Engineer: The target is a nuclease from Sphingomonadaceae, and the sequence may be one domain of it. The binder is a nanobody, and both chains are numbered sequentially from their first residue.
Target: MAVAALAPSPGEGASDISCSSIFVVDGDTFRCDGKRIRLQGIDAPELDGHCRPGRQCTPGDPIASTDNLEGLMARGTTRCNQTDTDRYGRIVARCTSKGVDLSCEQVRSGHAVLRYAPISC
Starting nanobody: QVQLQESGGGLVQPGGSLRLSCTASESISIIFIMGWYRQISGKERELVARIFIATDRTDYSDSVKGRFTITRDNTKNTVYLQMNSLKRGDTAVYYCNANVVRGGELYEIWGQGTQVTVSS

A model of the two together, with the target as the first chain:
């Protein structure tokens, strides 16, 4: 079990999901103990360039976006509250790590854009 | 409510230049991103250029790289789009766009649009 040295996370005790093992897939998606989680409300550049023909891809550097999310999540325990299940059955969630909302910070730092509807920050 | 005011559109010949500006109406919101999208007649709205306020990082669509430049003026909540070497294919309505935080909510806002027409 990979256990980081821990300060308490904000929102302790209220989270639906607490992640022991994290694997970052790209700038808006990670695996939490094997379960795939999509960060609510944002769209990040894709590592493998999956854009539908005839649509503009999310511009930006997908490697930098992925690395930024990895860095945020390495700082402390990630806790998530599921907000939705997408049409493919994937968990959609608001997640924090060391008091930082991951959706908000990915947008603020230039590694994702807001998509769909407003989100709390 | 934050509002975006665009200016600078118009008619120009191929090879010409225009400068668009966009100003956010108030300073109490935190602005994360400002930029420009365009809608070419019969097509979906597409990103042209944007700037991330915290880092000054910019994104450009491939169709405008090397010809268009986005800059900002921190003191005025204003971004500019310098459009050089304009082509007939750049004809579109250009919309200012921002991602802003106000009242604890991150949301997207749009200007009303300004027409750019490149015609000989």
């Amino acid at each position: 079990m990979a256990v980081a040295a821990l300060a308490p996370s904000p929102g302790e005790g209220a989270s639906d999901i607490s992640c022991s093992s994290i694997f970052v897939v790209d700038g808006d998606t990670f695996r939490c103990d094997g379960k795939r989680i999509r960060l609510q409300g944002i769209d990040a550049p894709e590592l493998d360039g999956h854009c539908r023909p005839g649509r503009q891809c999310t511009p930006g550097d997908p490697i930098a976006s992925t690395d930024n999310l990895e860095g945020l999540m390495a700082r402390g325990t990630t806790r998530c509250n599921q907000t939705d299940t997408d049409r493919y059955g994937r968990i959609v969630a608001r997640c924090t790590s060391k008091g930082v909302d991951l959706s908000c910070e990915q947008v603020r730092s230039g590694h994702a854009v807001l998509r769909y509807a407003p989100i709390s920050c | 409510q934050v509002q975006l005011q665009e200016s600078g559109g118009g008619l120009v010949q191929p090879g010409g230049s225009l400068r668009l500006s966009c100003t956010a109406s108030e300073s109490i919101s935190i602005i994360f991103i400002m930029g420009w999208y365009r809608q070419i007649s019969g097509k979906e709205r597409e990103l042209v250029a944007r700037i991330f306020i915290a880092t000054d990082r910019t994104d450009y669509s491939d169709s405008v790289k090397g010809r268009f430049t986005i800059t900002r003026d921190n003191t005025k909540n204003t971004v500019y789009l310098q459009m050089n070497s304009l082509k007939r294919g750049d004809t579109a309505v250009y919309y200012c766009n921002a991602n802003v935080v106000r009242g604890g909510e991150l949301y997207e806002i749009w200007g009303q649009g300004t027409q750019v027409t490149v015609s000989s």
Every structure here is a computer model, and any gain or loss in binding is judged from those models, not measured. The first mutant carries L106F, in CDR3. Does it bind the target more or less avidly than the starting design?

Analyst: Far less avidly, by prediction. In the starting design, L106 packs on the target's V107, L114, I119 and C121, and its backbone hydrogen-bonds with the backbone of I119. With F106 the model settles on no reliable placement, so there are no new contacts to compare. Phenylalanine is also hydrophobic, so greasiness alone doesn't seem to be enough; its larger, flat ring may simply fit poorly among those residues. The starting design remains the working design.

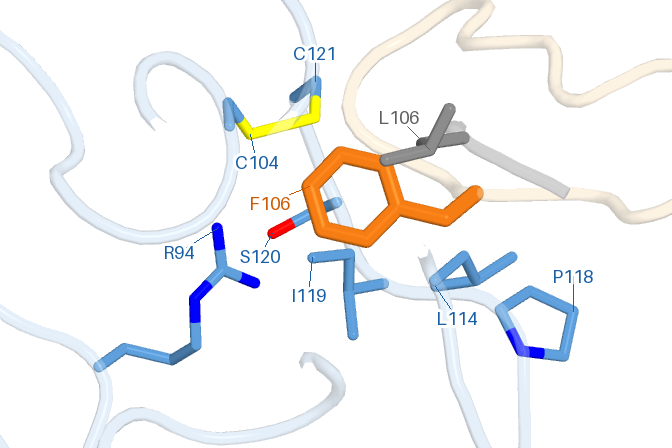
Close-up of L106F laid onto the earlier design's pose, with the old side chain in gray, the new one in orange and the target's R94, C104, L114, P118, I119, S120 and C121 in blue. Each close-up shows one of several predicted models, with close polar atoms joined by dashes; some don't hold up in repeat predictions, and the text doesn't count them.

Engineer: The next mutant combines I33M in CDR1, R50Y and F52W in CDR2, and L106V in CDR3. Is the set expected to be affinity-enhancing or affinity-reducing?

Analyst: Strongly reducing, according to the models. Before the change, I33 packs on the target's V107 and V113, the R50 side chain hydrogen-bonds to the backbone of P59, F52 packs on G110 and V113, and L106 fills its usual place. None of the four replacements can be located with confidence. Valine is smaller than leucine and may leave space unfilled at 106, but with four substitutions made together, the blame can't be assigned. The working design is unchanged.

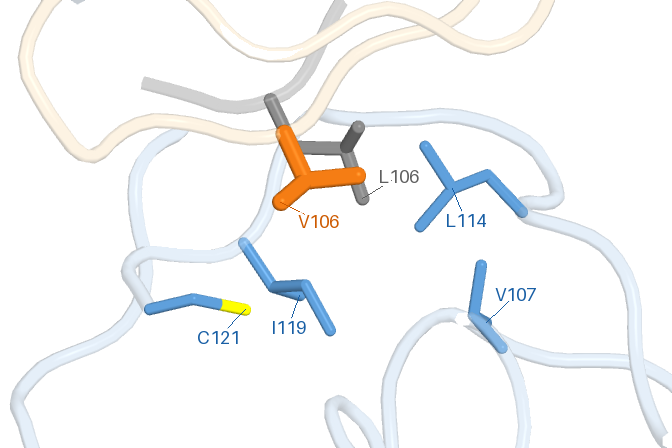
Close-up of L106V, with the target's V107, L114, I119 and C121 drawn.

Engineer: Now I33F, R57N, D59E and L106V together, so CDR1, CDR2 and CDR3 all change again. Does this mutant lose affinity for the target?

Analyst: Yes, a large loss is predicted. I33 and L106 give up the hydrophobic packing already described. R57 had a side-chain hydrogen bond to the backbone of the target's G110, and D59 packed on the target's P59. The modelled position of the mutant is too uncertain to say what replaces any of this. Asparagine is shorter than arginine and may not reach as far, but that is only one possible contributor among four. Nothing is carried forward.

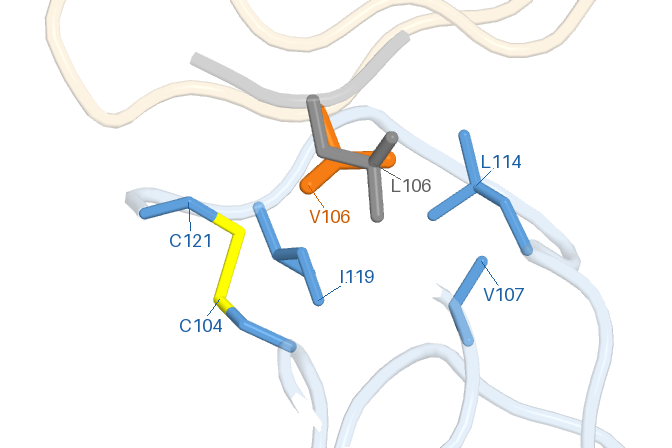
Close-up of L106V laid onto the earlier design's pose, with the target's C104, V107, L114, I119 and C121 drawn.

Engineer: If we introduce F32P in CDR1, should we expect the binder to improve?

Analyst: No, expect a steep decline in predicted binding. F32 lays its aromatic side chain against the target's V107 and R108. For P32, the model offers no dependable arrangement at all. Proline has no aromatic ring to cover those two residues, and it also stiffens the loop, so either effect could be behind the drop. F32 stays in the working design.

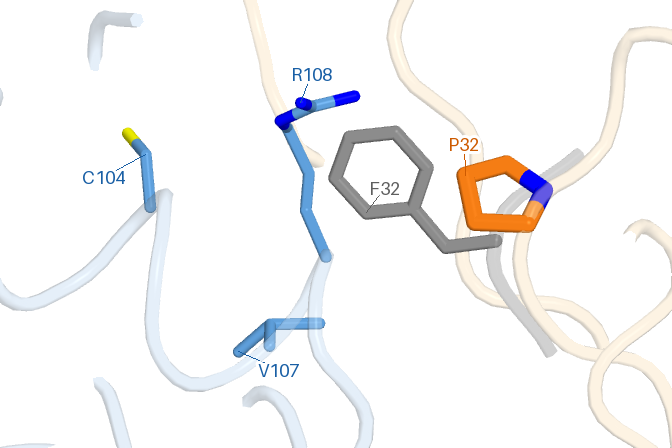
Close-up of F32P, with the target's C104, V107 and R108 drawn.

Engineer: Next is T55V, in CDR2. Does this mutant bind more or less avidly than the working design?

Analyst: More avidly, by prediction, and the gain is a plain one. T55 only grazes the target's S109, whereas V55 packs steadily against it. There is a price elsewhere: D59 no longer packs on the target's P59, nor E105 on P118. Valine is close to threonine in size but lacks the hydroxyl, so it is probably easier to bury here. T55V is carried forward, and the working design now has V55.

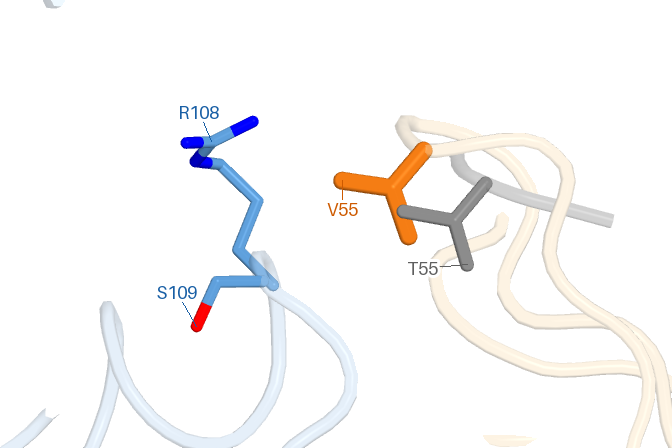
Close-up of T55V, with the target's R108 and S109 drawn.

Engineer: With V55 in place, the next substitution is E108W, towards the end of CDR3. Is it expected to enhance or reduce affinity?

Analyst: To reduce it, and by a wide margin in the predictions. That may seem odd from the local view. E108 hardly meets the target's L114, while W108 packs on L114 and its side chain hydrogen-bonds to the backbones of L114 and R115. However, I33 loses its packing on V107 and V113, and the N99 side chain loses its hydrogen bond to the backbone of L114. The bulky tryptophan seems to gain its own contacts at its neighbours' expense. E108 is retained.

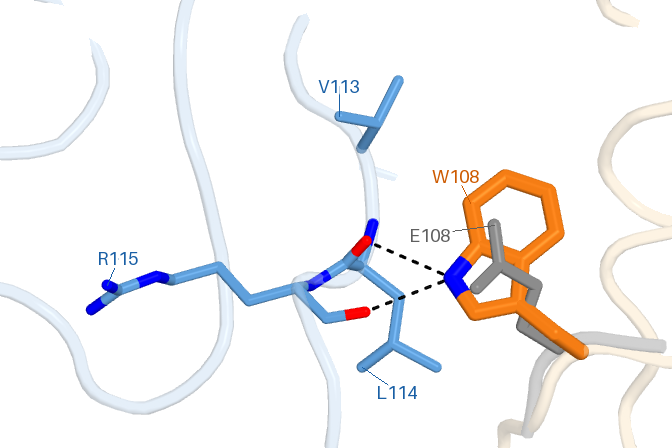
Close-up of E108W, with the target's V113, L114 and R115 drawn.

Engineer: And G104L, also in CDR3: does it reduce the binder's affinity for the target?

Analyst: Yes, it is predicted to reduce it greatly. G104 has a backbone-to-backbone hydrogen bond with the target's C121. L104 keeps that bond and adds packing on C121, and E105 regains its packing on P118. Judged by contacts alone, this mutant ought to do well, so the contacts don't explain the result. One possibility is that glycine's lack of a side chain matters, and that leucine's bulk strains the loop. The working design keeps G104.

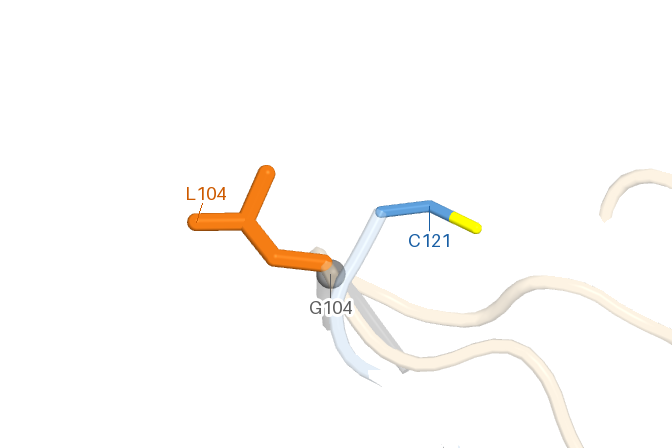
Close-up of G104L, with the target's C121 drawn.

Engineer: Back to position 106, with L106W. Should we expect an improvement?

Analyst: No, expect a decline, a clear one in the models though not among the most severe. This time the mutant has a readable pose. W106 still packs on the target's V107, L114 and C121 and keeps the backbone hydrogen bond with I119. It adds R108 but loses its packing on I119.

The surroundings shift too. F32 moves from R108 to L114, R50 picks up V113 and E108 picks up R115, while I33 loses V107 and V55 loses S109. Tryptophan is much larger than leucine, so it may be crowding its neighbours. L106 stays.

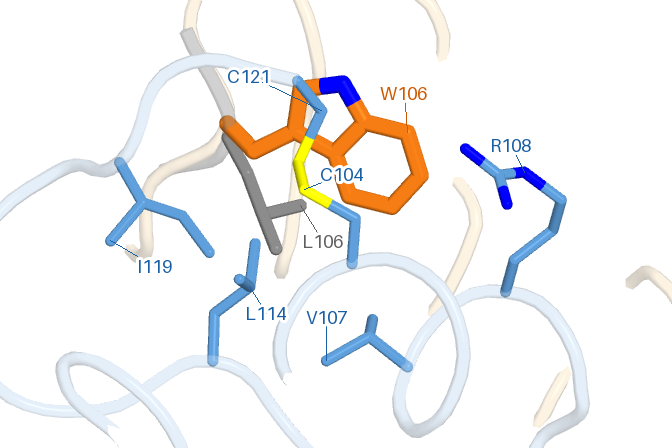
Close-up of L106W, with the target's C104, V107, R108, L114, I119 and C121 drawn.

Engineer: What about F52N in CDR2? More avid than the working design, or less?

Analyst: Much less avid, by prediction. In the working design, F52 packs on the target's G110. N52 comes with no trustworthy placement, so its contacts can't be read. Asparagine is small and polar, and it probably can't replace the broad hydrophobic surface of an aromatic ring. F52 is kept.

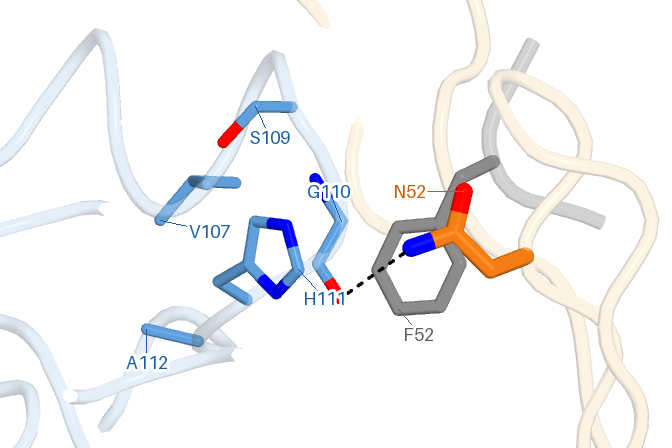
Close-up of F52N, with the target's V107, S109, G110, H111 and A112 drawn.

Engineer: Take L106D next. Is that expected to be affinity-enhancing or affinity-reducing?

Analyst: Reducing, with a large predicted drop. L106 is surrounded by V107, L114, I119 and C121 of the target, a largely nonpolar setting. The model can't place D106 there with any assurance. Burying a negative charge among such residues is usually costly, which is the likeliest reason. The working design stands.

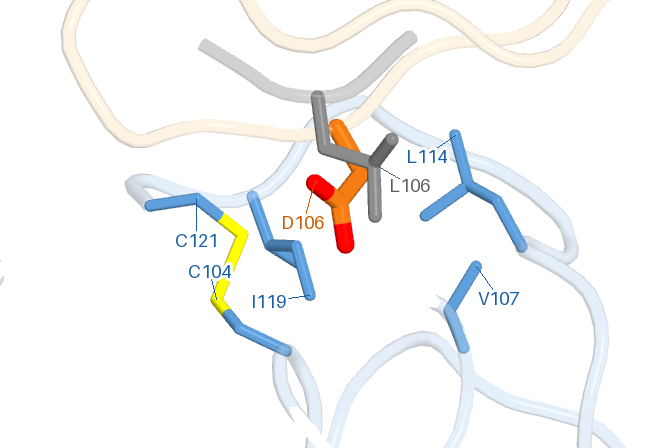
Close-up of L106D laid onto the earlier design's pose, with the target's C104, V107, L114, I119 and C121 drawn.

Engineer: Returning to position 108, does E108H lower the affinity?

Analyst: Yes, substantially, in the predictions. Once again the new side chain touches more than the old one. H108 packs on the target's L114 and Y116 and hydrogen-bonds to the backbones of L114 and R115, and D59 recovers its packing on P59. No listed contact is lost, so the contacts don't account for the drop. What H108 shares with W108 is the loss of glutamate's negative charge, which may be favorable near the target's positively charged R115. E108 remains.

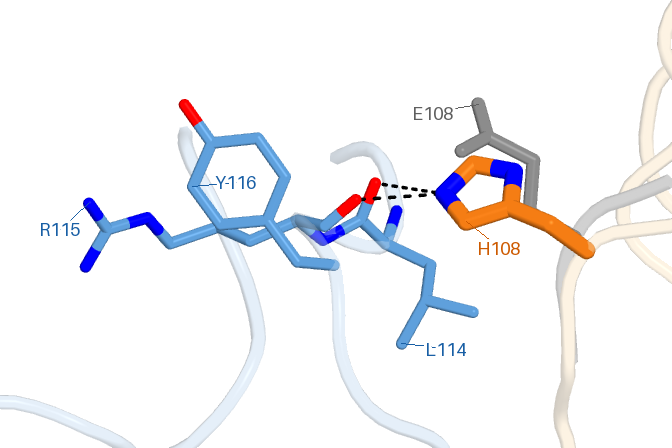
Close-up of E108H, with the target's L114, R115 and Y116 drawn.

Engineer: If we introduce E105V, in the middle of CDR3, should the binder improve?

Analyst: Yes, a plain improvement is predicted. The contacts hardly register it: E105 brushes the target's P118, I119 and S120, and V105 brushes the same three plus C121. The change is more one of character than of reach. Removing a charge beside nonpolar residues such as P118 and I119 may lower the cost of burying this position. E105V joins T55V in the working design.

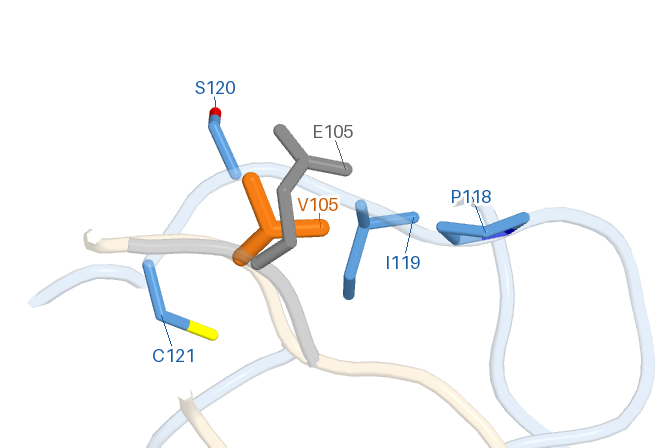
Close-up of E105V, with the target's P118, I119, S120 and C121 drawn.

Engineer: Now a conservative-looking one, L106I. Does it bind more or less avidly?

Analyst: Far less avidly, the models say. Isoleucine has the same atoms as leucine and is just as hydrophobic, yet the mutant yields no confident picture of how I106 would sit against V107, L114, I119 and C121. Since size and polarity barely change, the different branching of the side chain is the natural suspect. That would make this site demanding about shape as well as greasiness. L106 is kept.

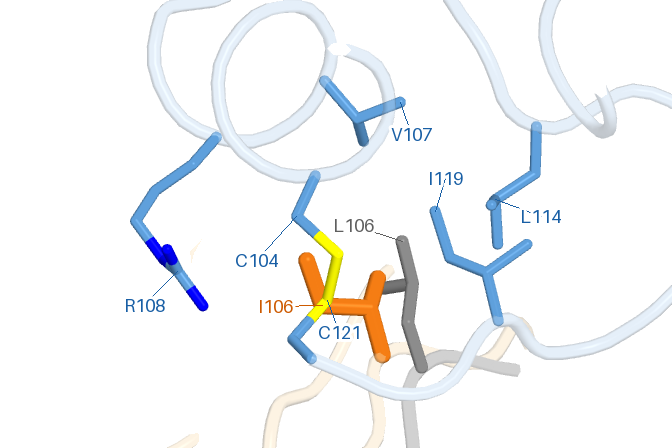
Close-up of L106I, with the target's C104, V107, R108, L114, I119 and C121 drawn.

Engineer: The next mutant has F32G, F52L, L106M and Y107W. Is the combination expected to enhance affinity or reduce it?

Analyst: To reduce it severely, by prediction. Here the pose can be read. G32 has no lasting contact with the target, where F32 packed on V107 and R108. L52 keeps G110 but loses V113. M106 holds V107, L114, C121 and the backbone bond with I119, but no longer packs on I119. W107 still packs on P118, just as Y107 did.

Nearby, I33 loses V113, V55 loses S109, and the R50 side chain shifts its hydrogen bond from the backbone of P59 to that of G110. Glycine's missing side chain is the most obvious gap, but the four changes can't be separated. None is adopted.

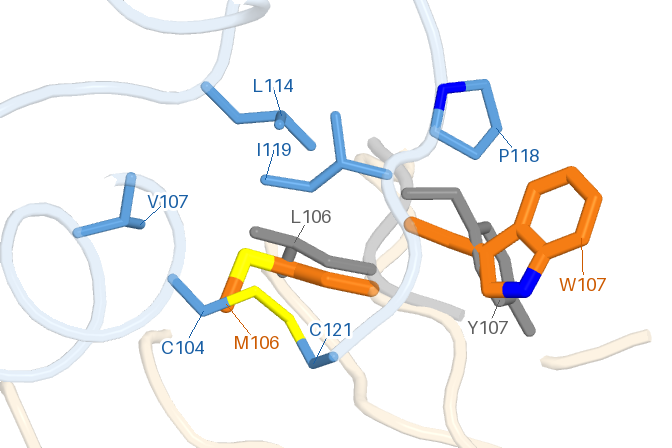
Close-up of L106M and Y107W, with the target's C104, V107, L114, P118, I119 and C121 drawn.

Engineer: And I33T, F52L, R57F and L106M together: does this set cost the binder affinity?

Analyst: Yes, a great deal, according to the predictions. At stake are I33's packing on V107 and V113, F52's on G110 and V113, the R57 side chain's hydrogen bond to the backbone of G110, and L106's hydrophobic contacts. None of the new side chains is modelled reliably. Phenylalanine can't form the side-chain hydrogen bond that arginine made, which may contribute, but no single substitution can be held responsible. The working design is as before.

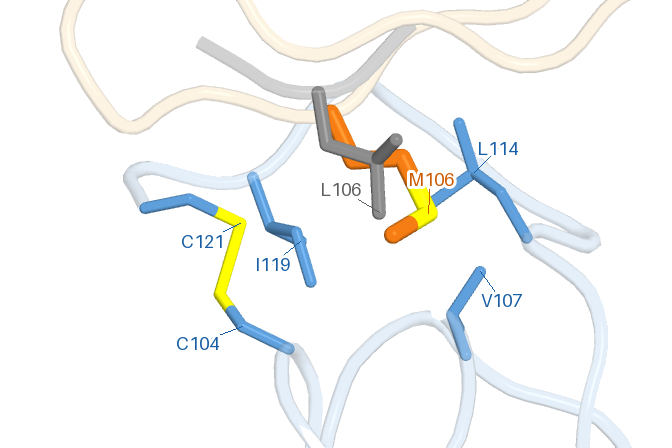
Close-up of L106M laid onto the earlier design's pose, with the target's C104, V107, L114, I119 and C121 drawn.

Engineer: Next come F52Y and A54L in CDR2 with R102I and G103R in CDR3. Should we expect improvement?

Analyst: Yes, a plain improvement is expected. Y52 still packs on the target's G110, though not on V113. L54 packs on R108, which A54 merely grazed; leucine's larger side chain can cover more surface. Positions 102 and 103 have no steady target contact before or after. R50 exchanges its hydrogen bond to the backbone of P59 for packing on V113. L54 provides the clearest new contact, but the gain belongs to the set until something separates its members. All four are carried forward.

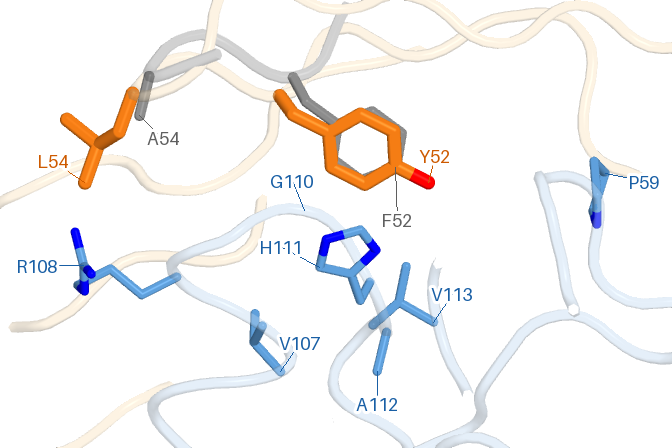
Close-up of F52Y and A54L, with the target's P59, V107, R108, G110, H111, A112 and V113 drawn.

Engineer: Then Y52F puts phenylalanine back at position 52 and leaves the other three in place. Is this mutant more avid or less?

Analyst: About equally avid, by prediction. F52 packs on G110 just as Y52 does, and the only listed loss is R50's packing on V113. The tyrosine hydroxyl therefore seems to matter little, and F52Y was probably not the main source of the previous gain. How A54L, R102I and G103R share it remains open. Y52 stays in the working design.

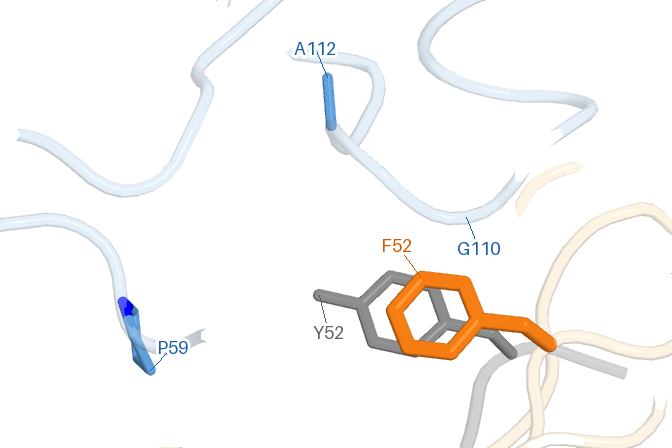
Close-up of Y52F, with the target's P59, G110 and A112 drawn.

Engineer: Which design is the best overall?

Analyst: The one carrying F52Y, A54L, T55V, R102I, G103R and E105V. It is predicted to bind far better than the starting nanobody.
Best design: QVQLQESGGGLVQPGGSLRLSCTASESISIIFIMGWYRQISGKERELVARIYILVDRTDYSDSVKGRFTITRDNTKNTVYLQMNSLKRGDTAVYYCNANVVIRGVLYEIWGQGTQVTVSS

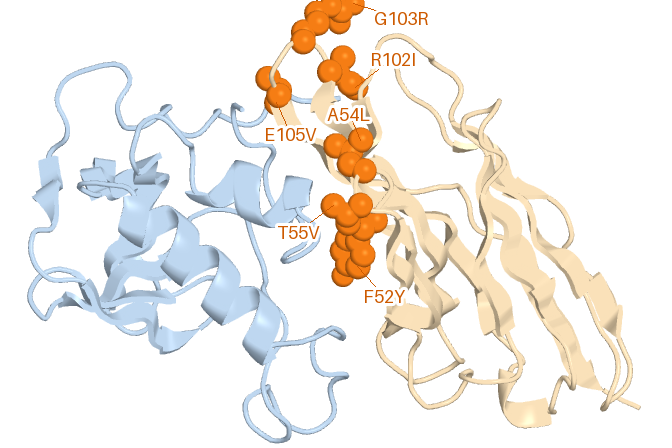
The whole final complex, with the target in pale blue, the binder in pale orange and the side chains that differ from the start shown as orange spheres.

Engineer: So what does this target want from a binder?

Analyst: Above all, the predictions favor leucine at 106, set among the target's V107, L114, I119 and C121. Phenylalanine, tryptophan, isoleucine and aspartate each weaken predicted binding on their own, and valine and methionine appear only in combinations that decline. Beside it, G104 is best left without a side chain.

CDR1 should offer hydrophobic cover for V107, R108 and V113. Aromatic F32 is favored over proline, and I33 is worth keeping, although its replacements were never isolated. In CDR2, position 52 suits phenylalanine or tyrosine against G110, but not asparagine. Valine at 55 is favored against S109, and leucine at 54 looks promising against R108, with its share of the gain unproven.

At 105, uncharged valine is favored over glutamate, and in the final model it packs on the target's L6. At 108 the reverse holds: keep the glutamate, since tryptophan and histidine both fare badly despite touching more.

Polar side chains are useful where they meet exposed backbone, as R57 does at G110 and N99 at L114. That role is inferred from the models, as R57 was changed only alongside other residues and N99 not at all.

What to avoid is charge or misfitting shape at 106, bulk at 104, and trusting a new contact for its own sake. Several mutants gain contacts and are still predicted to bind much worse.